# Substitutions in a minibinder against an XRE family regulator

The target, a bacterial XRE family transcriptional regulator: MLELNIFGERLRKLRKERGLVMTDIAGLLDISTTQVNDLEKGKTGTSLQRLVILAEFYRVSTDYLLGITDDPAWRGEPTGQHPKASF

The starting binder, 76 residues long: MKAKRILIRAAKKAMRAVKKNPSLVSSALRYVTRVLFRLMDSGKLSPKTTRALFRLYINLTMRIRRIARAAKKKSQ

Structure prediction before any mutation:
């Protein structure tokens, strides 16, 4: 069972950390601000495409967004060599 | 400012590519996203400038998606 409350809470935290408002995320996902609010309150899920957009934009793993892990680390680099990827 | 110009140039390149071939939309968006983060990792941006760059990026990706959708409809 997906934990929509954790998903929404993490989305809101990540947005606020970057000084963004719900209108910004509505534009990013091509949805209404009401739909962003519903996502962040845990009332709705989202598509797989939008999940990937969020993970790439926020530089966190999809596992973190879905509540599978508490480690937000983004692993966009495939082979273990770390460019200066400390974000 | 210079960072915004670099991002706009990358986005225009992406727009031309998806206009010719809308199936490239995912690759084009990934390219623009990598340019954004390269600019942000260069390190000297104020918080206000960083937010402005995020908002510009979001607007440009919306335009890229709209161009891809329009190109797909016309190729049908």
């Amino acid at each position: 069972m997906l934990e929509l409350n954790i998903f929404g809470e993490r989305l809101r935290k990540l947005r606020k950390e970057r000084g963004l408002v719900m209108t910004d995320i509505a534009g990013l996902l091509d949805i209404s601000t009401t739909q962003v609010n519903d996502l962040e309150k845990g009332k709705t899920g989202t598509s797989l495409q939008r999940l990937v957009i969020l993970a790439e934009f926020y530089r966190v793993s999809t596992d973190y967004l879905l509540g599978i892990t508490d480690d937000p680390a983004w692993r966009g680099e495939p082979t273990g060599q770390h460019p200066k990827a400390s974000f | 400012m210079k960072a915004k110009r670099i991002l706009i140039r990358a986005a225009k390149k992406a727009m031309r590519a998806v206009k010719k071939n809308p199936s490239l939309v995912s690759s084009a968006l990934r390219y623009v996203t990598r340019v954004l983060f390269r600019l942000m990792d260069s390190g000297k941006l104020s918080p206000k400038t960083t937010r402005a760059l995020f908002r510009l990026y979001i607007n440009l990706t919306m335009r890229i998606r709209r161009i891809a959708r329009a190109a797909k409809k016309k190729s049908q």

Binder helices 2 and 3 form the initial interface. They cover a hydrophobic patch made of the target's Leu20, Leu28 and Phe57, and make salt bridges with its Asp24, Asp30 and Arg59. All structures and binding outcomes here are computed, not measured. Each round alters the working design, the best binder so far, and is judged against it.

## Round 1: R38S

Could you tell me whether R38S loses or gains predicted affinity?

Prediction: It gains a great deal. Binder Arg38, on helix 2, has no stable target contact, whereas serine hydrogen-bonds to the backbone of target Gln81 and packs against Pro83. The binder shifts, bringing its Lys13 against target Ala85 and its Ala17 and Leu24 against Phe87. The small polar side chain probably lets the target's C-terminal tail settle close. R38S is carried forward.

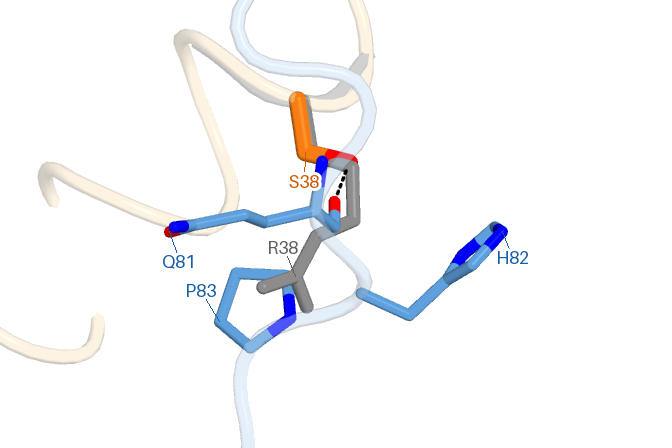
R38S near target Gln81, His82 and Pro83, with the old binder laid onto the new pose, the old side chain gray, the new one orange and target residues blue. Here and below, any dashes link polar atoms that lie close in one sampled model; a bond that most other predictions lack is treated as absent in the text.

## Round 2: T33F

Predict the consequence of T33F for target engagement.

Prediction: Probably much weaker engagement. Binder Thr33, on helix 2, has no consistent contact, and with phenylalanine the complex cannot be modelled reliably. The ring may lack room among its present neighbours. Thr33 stays.

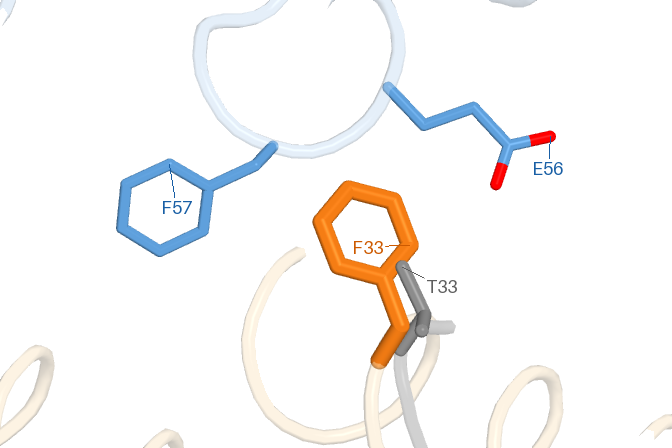
T33F near target Glu56 and Phe57.

## Round 3: R34S

Would you expect R34S to loosen the binder's modelled hold?

Prediction: Yes, it loosens sharply. Binder Arg34, on helix 2, rests against target Pro83, and the serine variant finds no dependable placement. That contact hardly explains so large an effect. Arg34 stays.

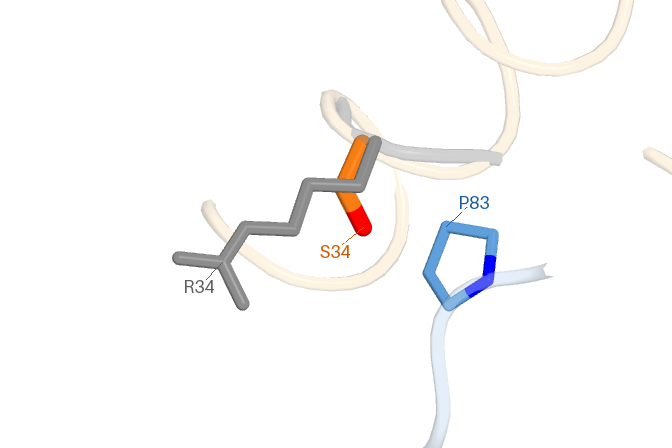
R34S near target Pro83.

## Round 4: I58R

What does I58R do to the computed strength of the complex?

Prediction: It weakens it greatly. Binder Ile58, on helix 3, nestles among target Asp24, Gly27, Leu28 and Phe57. With arginine, no convincing complex emerges, probably because a long, charged side chain suits this largely hydrophobic spot poorly. Ile58 stays.

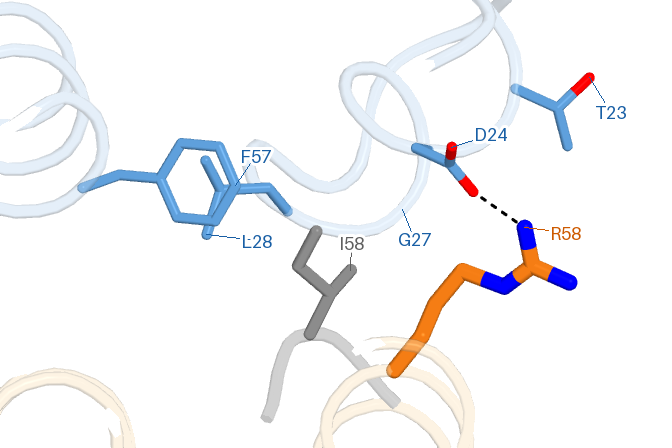
I58R near target Asp24, Gly27, Leu28 and Phe57.

## Round 5: F37Y+R69N

Does F37Y+R69N sacrifice predicted binding strength?

Prediction: No, strength is roughly preserved. On binder helix 2, tyrosine keeps Phe37's packing against target Phe57 and Arg59 and adds a hydrogen bond to the Phe57 backbone. On helix 3, asparagine gives up Arg69's salt bridge with target Asp30. Binder Arg51 also loses touch with target Arg18. The effects may cancel, or both may be small. Neither substitution is kept.

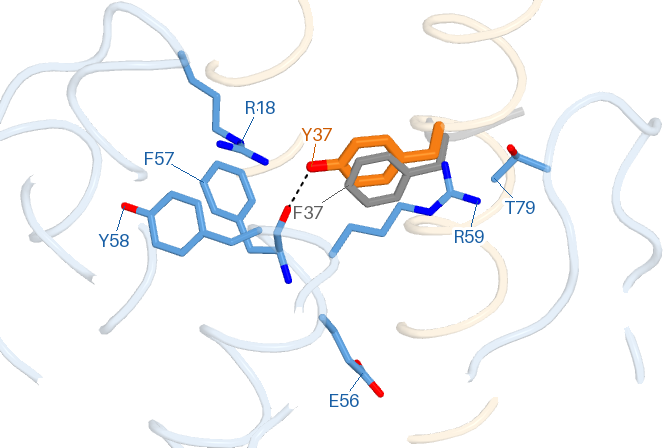
F37Y near target Phe57 and Arg59.

## Round 6: D41P+Y57K

Could you say whether D41P+Y57K loses or gains predicted affinity?

Prediction: It loses heavily. Binder Asp41 forms a salt bridge with target Arg59 and a hydrogen bond to Thr79, while binder Tyr57 leans on target Phe57. The variant has no reliable bound arrangement. Proline removes the acid and may distort helix 2, and lysine brings charge near a hydrophobic patch, so either could be responsible. Both are discarded.

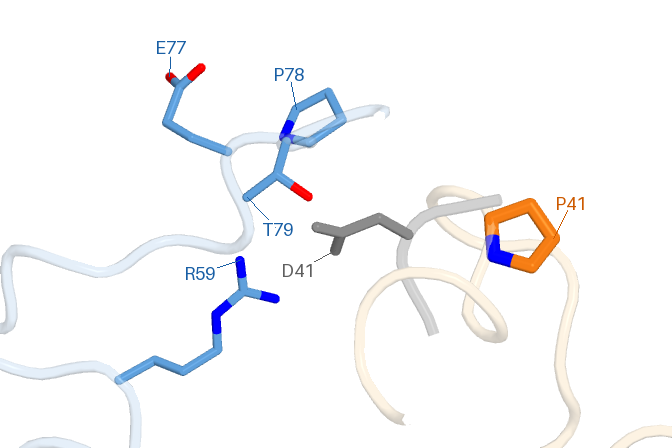
D41P near target Arg59 and Thr79, with the variant laid onto the earlier design's pose.

## Round 7: F37H

Predict how F37H affects target engagement.

Prediction: Probably stronger engagement. Binder Phe37 only packs against target Phe57 and Arg59. Histidine hydrogen-bonds to the backbones of Glu56 and Phe57 and lies against Arg59 and Thr79, while binder Thr33 now reaches Glu56. A compact polar ring seems well matched to the exposed backbone at the end of this target helix. Tyrosine also bonds here, but its effect in round 5 is confounded by R69N. F37H joins the working design.

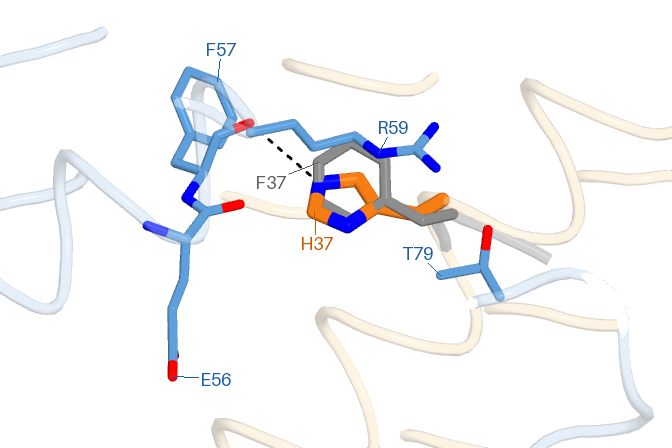
F37H near target Glu56, Phe57, Arg59 and Thr79.

## Round 8: M62R

Would you expect M62R to loosen the modelled hold?

Prediction: No, it tightens it. Methionine and arginine at this helix 3 position both lie against target Gly27, so the contacts leave the gain unexplained. Positive charge may suit the neighbourhood of the target's Asp24 and Asp30, although no new salt bridge appears. M62R is kept.

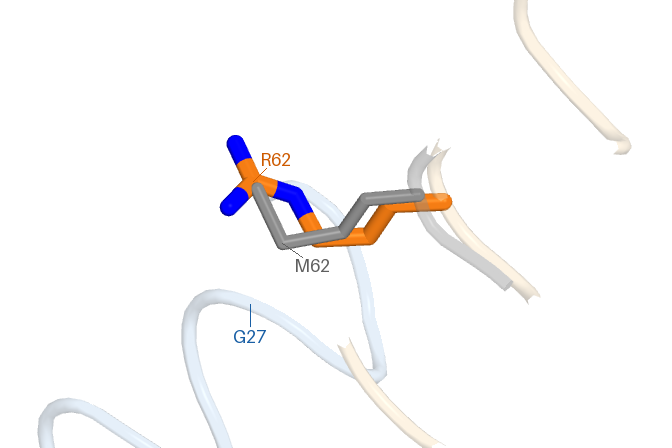
M62R near target Gly27.

## Round 9: T33F

What does T33F do to the computed strength of the complex, now that His37 and Arg62 are present?

Prediction: It weakens it greatly. Binder Thr33 now touches target Glu56, but phenylalanine again leaves the binder without a credible placement. The intervening substitutions apparently do nothing to accommodate the ring. Thr33 stays.

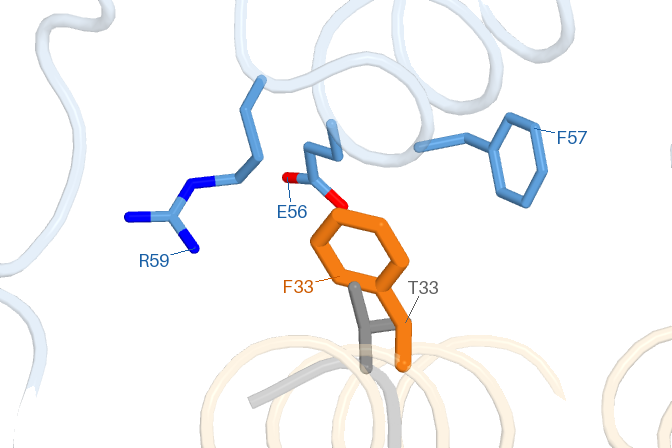
T33F near target Glu56, Phe57 and Arg59.

## Round 10: T33F+Y57S

Does T33F+Y57S sacrifice predicted binding strength?

Prediction: No, strength improves. Where binder Thr33 meets only target Glu56, Phe33 packs against Leu28, Glu56 and Phe57. Binder Tyr57 rests on target Phe57, which Ser57 merely grazes. The binder's Arg30 gains contact with Glu56, and its Arg34 forms a salt bridge there. At target Phe87, binder Ala14 gains contact and Ala28 loses it.

Only Y57S separates this variant from round 9, so it is what makes Phe33 acceptable. The two rings probably compete for space, and removing the tyrosine lets phenylalanine reach the hydrophobic patch. Y57S alone remains untested. Both substitutions are carried forward.

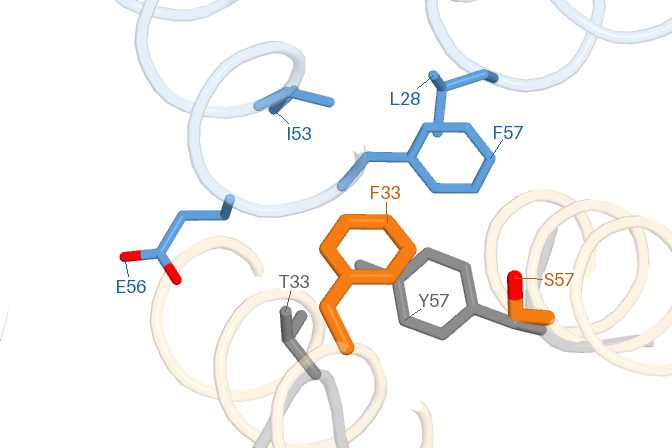
T33F+Y57S near target Leu28, Ile53, Glu56 and Phe57.

## Round 11: D41E

Could you tell me whether D41E loses or gains predicted affinity?

Prediction: Neither, to any notable degree. Glutamate keeps binder Asp41's salt bridge with target Arg59, whose flexible side chain can presumably adapt to either acid. Asp41 stays.

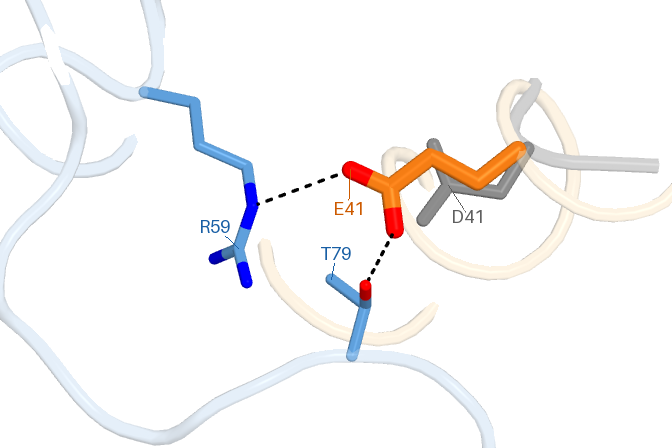
D41E near target Arg59 and Thr79.

## Round 12: R34S

Predict the consequence of R34S for target engagement in the current working design.

Prediction: Probably little change. Serine loses binder Arg34's salt bridge with target Glu56 but still touches Pro83. The contrast with round 3 suggests that the substitutions adopted since then make the interface less dependent on this arginine. With no gain, R34S is set aside.

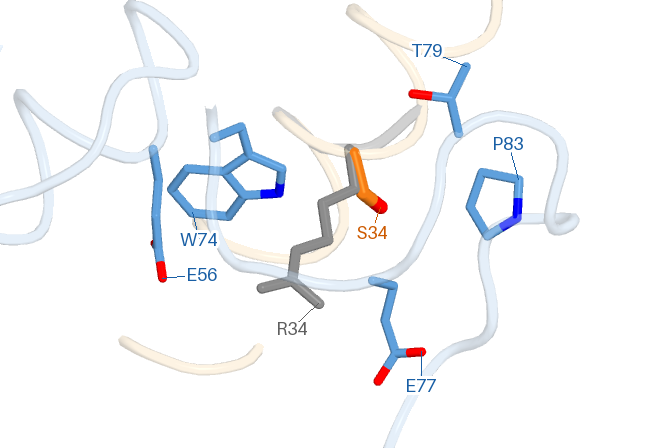
R34S near target Glu56 and Pro83.

## Round 13: K20R

Would you expect K20R to loosen the modelled hold?

Prediction: No, the hold is about the same. Neither side chain at this helix 1 position makes lasting contact with the target, and the charge is conserved. Binder Lys20 stays.

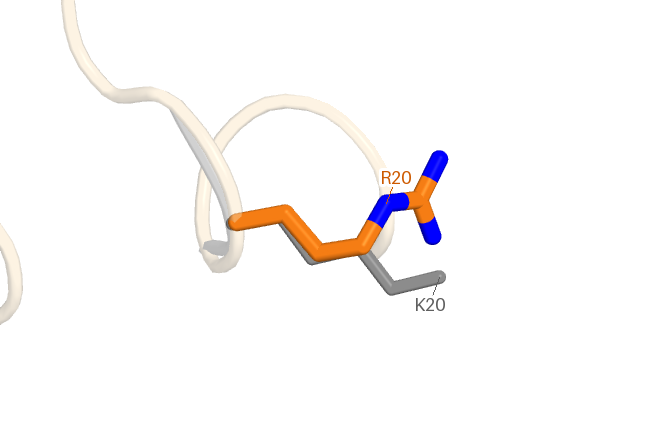
K20R, with no target residue close enough to be drawn.

## Round 14: I58H+R69Y

What does I58H+R69Y do to the computed strength of the complex?

Prediction: It weakens it greatly. The pair replaces binder Ile58, seated against target Leu28 and Phe57, and Arg69, paired with target Asp30. No trustworthy complex results. Round 4 implicates position 58, and round 5 tolerates losing the salt bridge, so the polar histidine is the likelier cause, though it is not tested alone. Neither is kept.

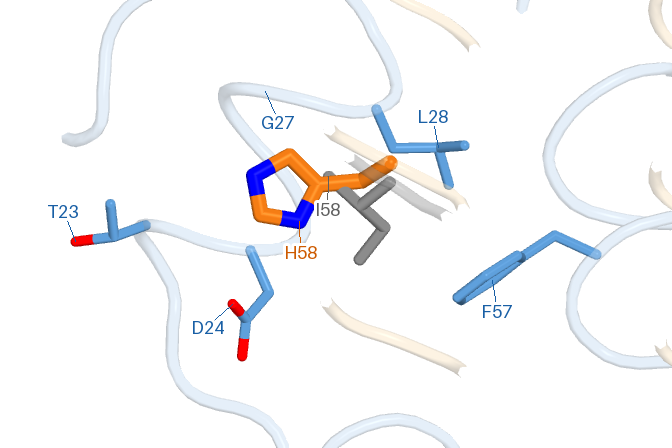
I58H near target Asp24, Gly27, Leu28 and Phe57.

## Round 15: V35Y

Does V35Y sacrifice predicted binding strength?

Prediction: No, strength is essentially preserved. Like binder Val35 on helix 2, tyrosine packs against target Pro83, and binder Phe33 additionally reaches target Ile53. There seems to be room for the ring but little reward. Val35 stays.

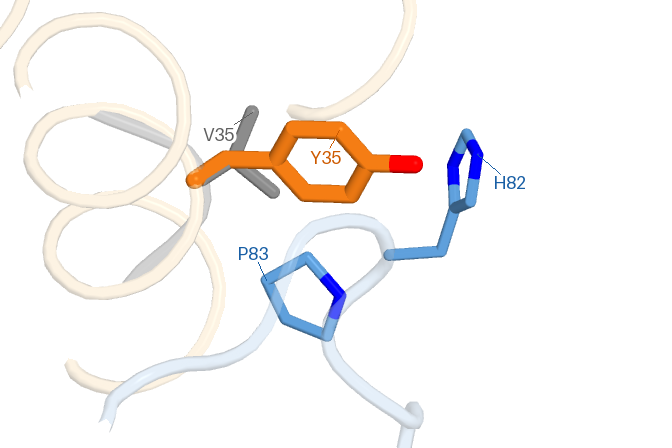
V35Y near target His82 and Pro83.

## Round 16: S26P

Could you say whether S26P loses or gains predicted affinity?

Prediction: Neither gain nor loss stands out. Binder Ser26 only brushes target Gln49, and proline makes no persistent contact. The position lies early in helix 2, where proline is generally easier to accommodate. Ser26 stays.

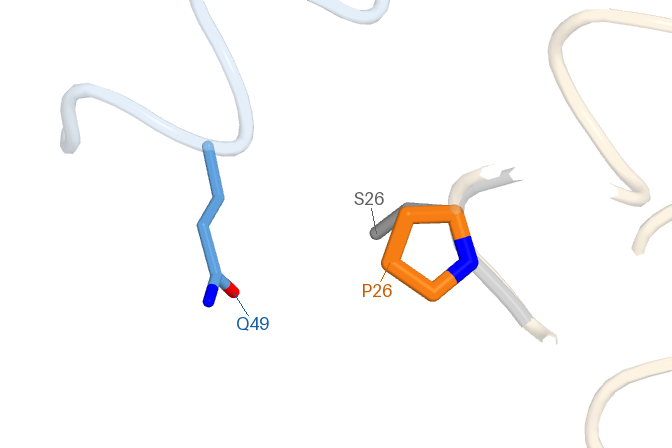
S26P near target Gln49.

## Round 17: R51L

Predict how R51L affects target engagement.

Prediction: Probably much weaker engagement. Binder Arg51, on helix 3, lies against target Gly19. With leucine the binder shifts, placing that residue against target Asp24, Leu28 and Phe57. Binder Met40 gains contact with Phe57 and Arg59, and Pro47 with Arg18. However, binder Ala14, Arg30 and Phe33 lose target Phe87, Glu56 and Leu28, respectively. Leucine may draw the hydrophobic patch toward itself at the expense of the overall fit. Arg51 stays.

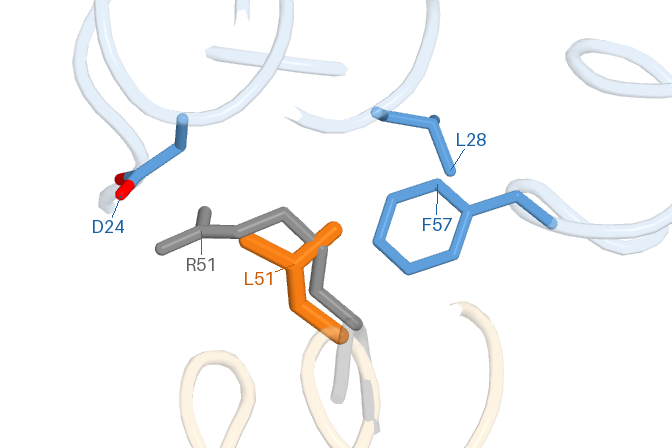
R51L near target Asp24, Leu28 and Phe57, with the old binder laid onto the new pose.

## Round 18: A17I+S57V

Would you expect A17I+S57V to loosen the modelled hold?

Prediction: Yes, it loosens considerably. Binder Ala17, on helix 1, touches target Phe87, but isoleucine does not. Binder Val57, like serine, only skims target Phe57. Although binder Phe33 gains target Ile53, Ala14 loses Phe87 and Tyr31 loses Lys84 and Ala85. Isoleucine may crowd out the target's tail, but valine could also contribute. Both are discarded.

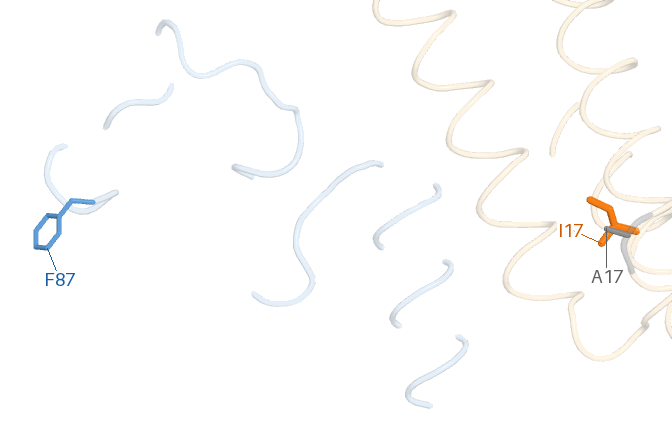
A17I near target Phe87.

## What this target wants

The best design comes from round 10 and carries T33F+F37H+R38S+Y57S+M62R. It is predicted to bind far better than the start, with a confidently modelled interface.

Its sequence: MKAKRILIRAAKKAMRAVKKNPSLVSSALRYVFRVLHSLMDSGKLSPKTTRALFRLSINLTRRIRRIARAAKKKSQ

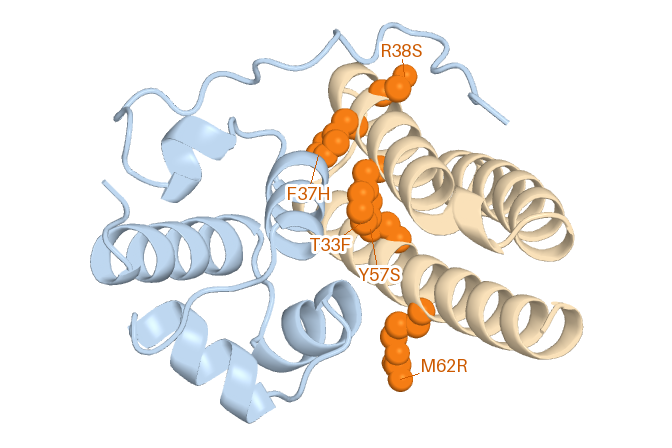
The final complex, with the target pale blue, the binder pale orange and side chains that differ from the start as orange spheres.

The predictions favor hydrophobic cover for the target's Leu20, Leu28 and Phe57, supplied by binder Phe33, Phe54 and Ile58. Phe33 needs accommodating, which a small serine at binder position 57 achieves. Nearby, they favor compact polar side chains that bond to the target's backbone: His37 at Glu56 and Phe57, and Ser38 at Gly80 and Gln81. Binder Ala14, Ala17, Leu24 and Tyr31 provide a resting place for the target's tail around Phe87, where the alanines are probably best left small.

Around the rim, the models favor arginine at binder positions 51 and 62 and accept either acid at 41, opposite target Arg59. Binder Arg55 pairs with target Asp24 and Arg65 bonds to the backbone of Gly27 and Leu28, though neither is varied. Binder positions 20, 26 and 35 tolerate the substitutions tried, as does 34 in the final design.

The predictions argue against charged or polar residues at binder position 58, leucine at 51, and Phe33 together with Tyr57. Proline at 41 and extra bulk at 17 are also suspect, although each is tested only as part of a pair.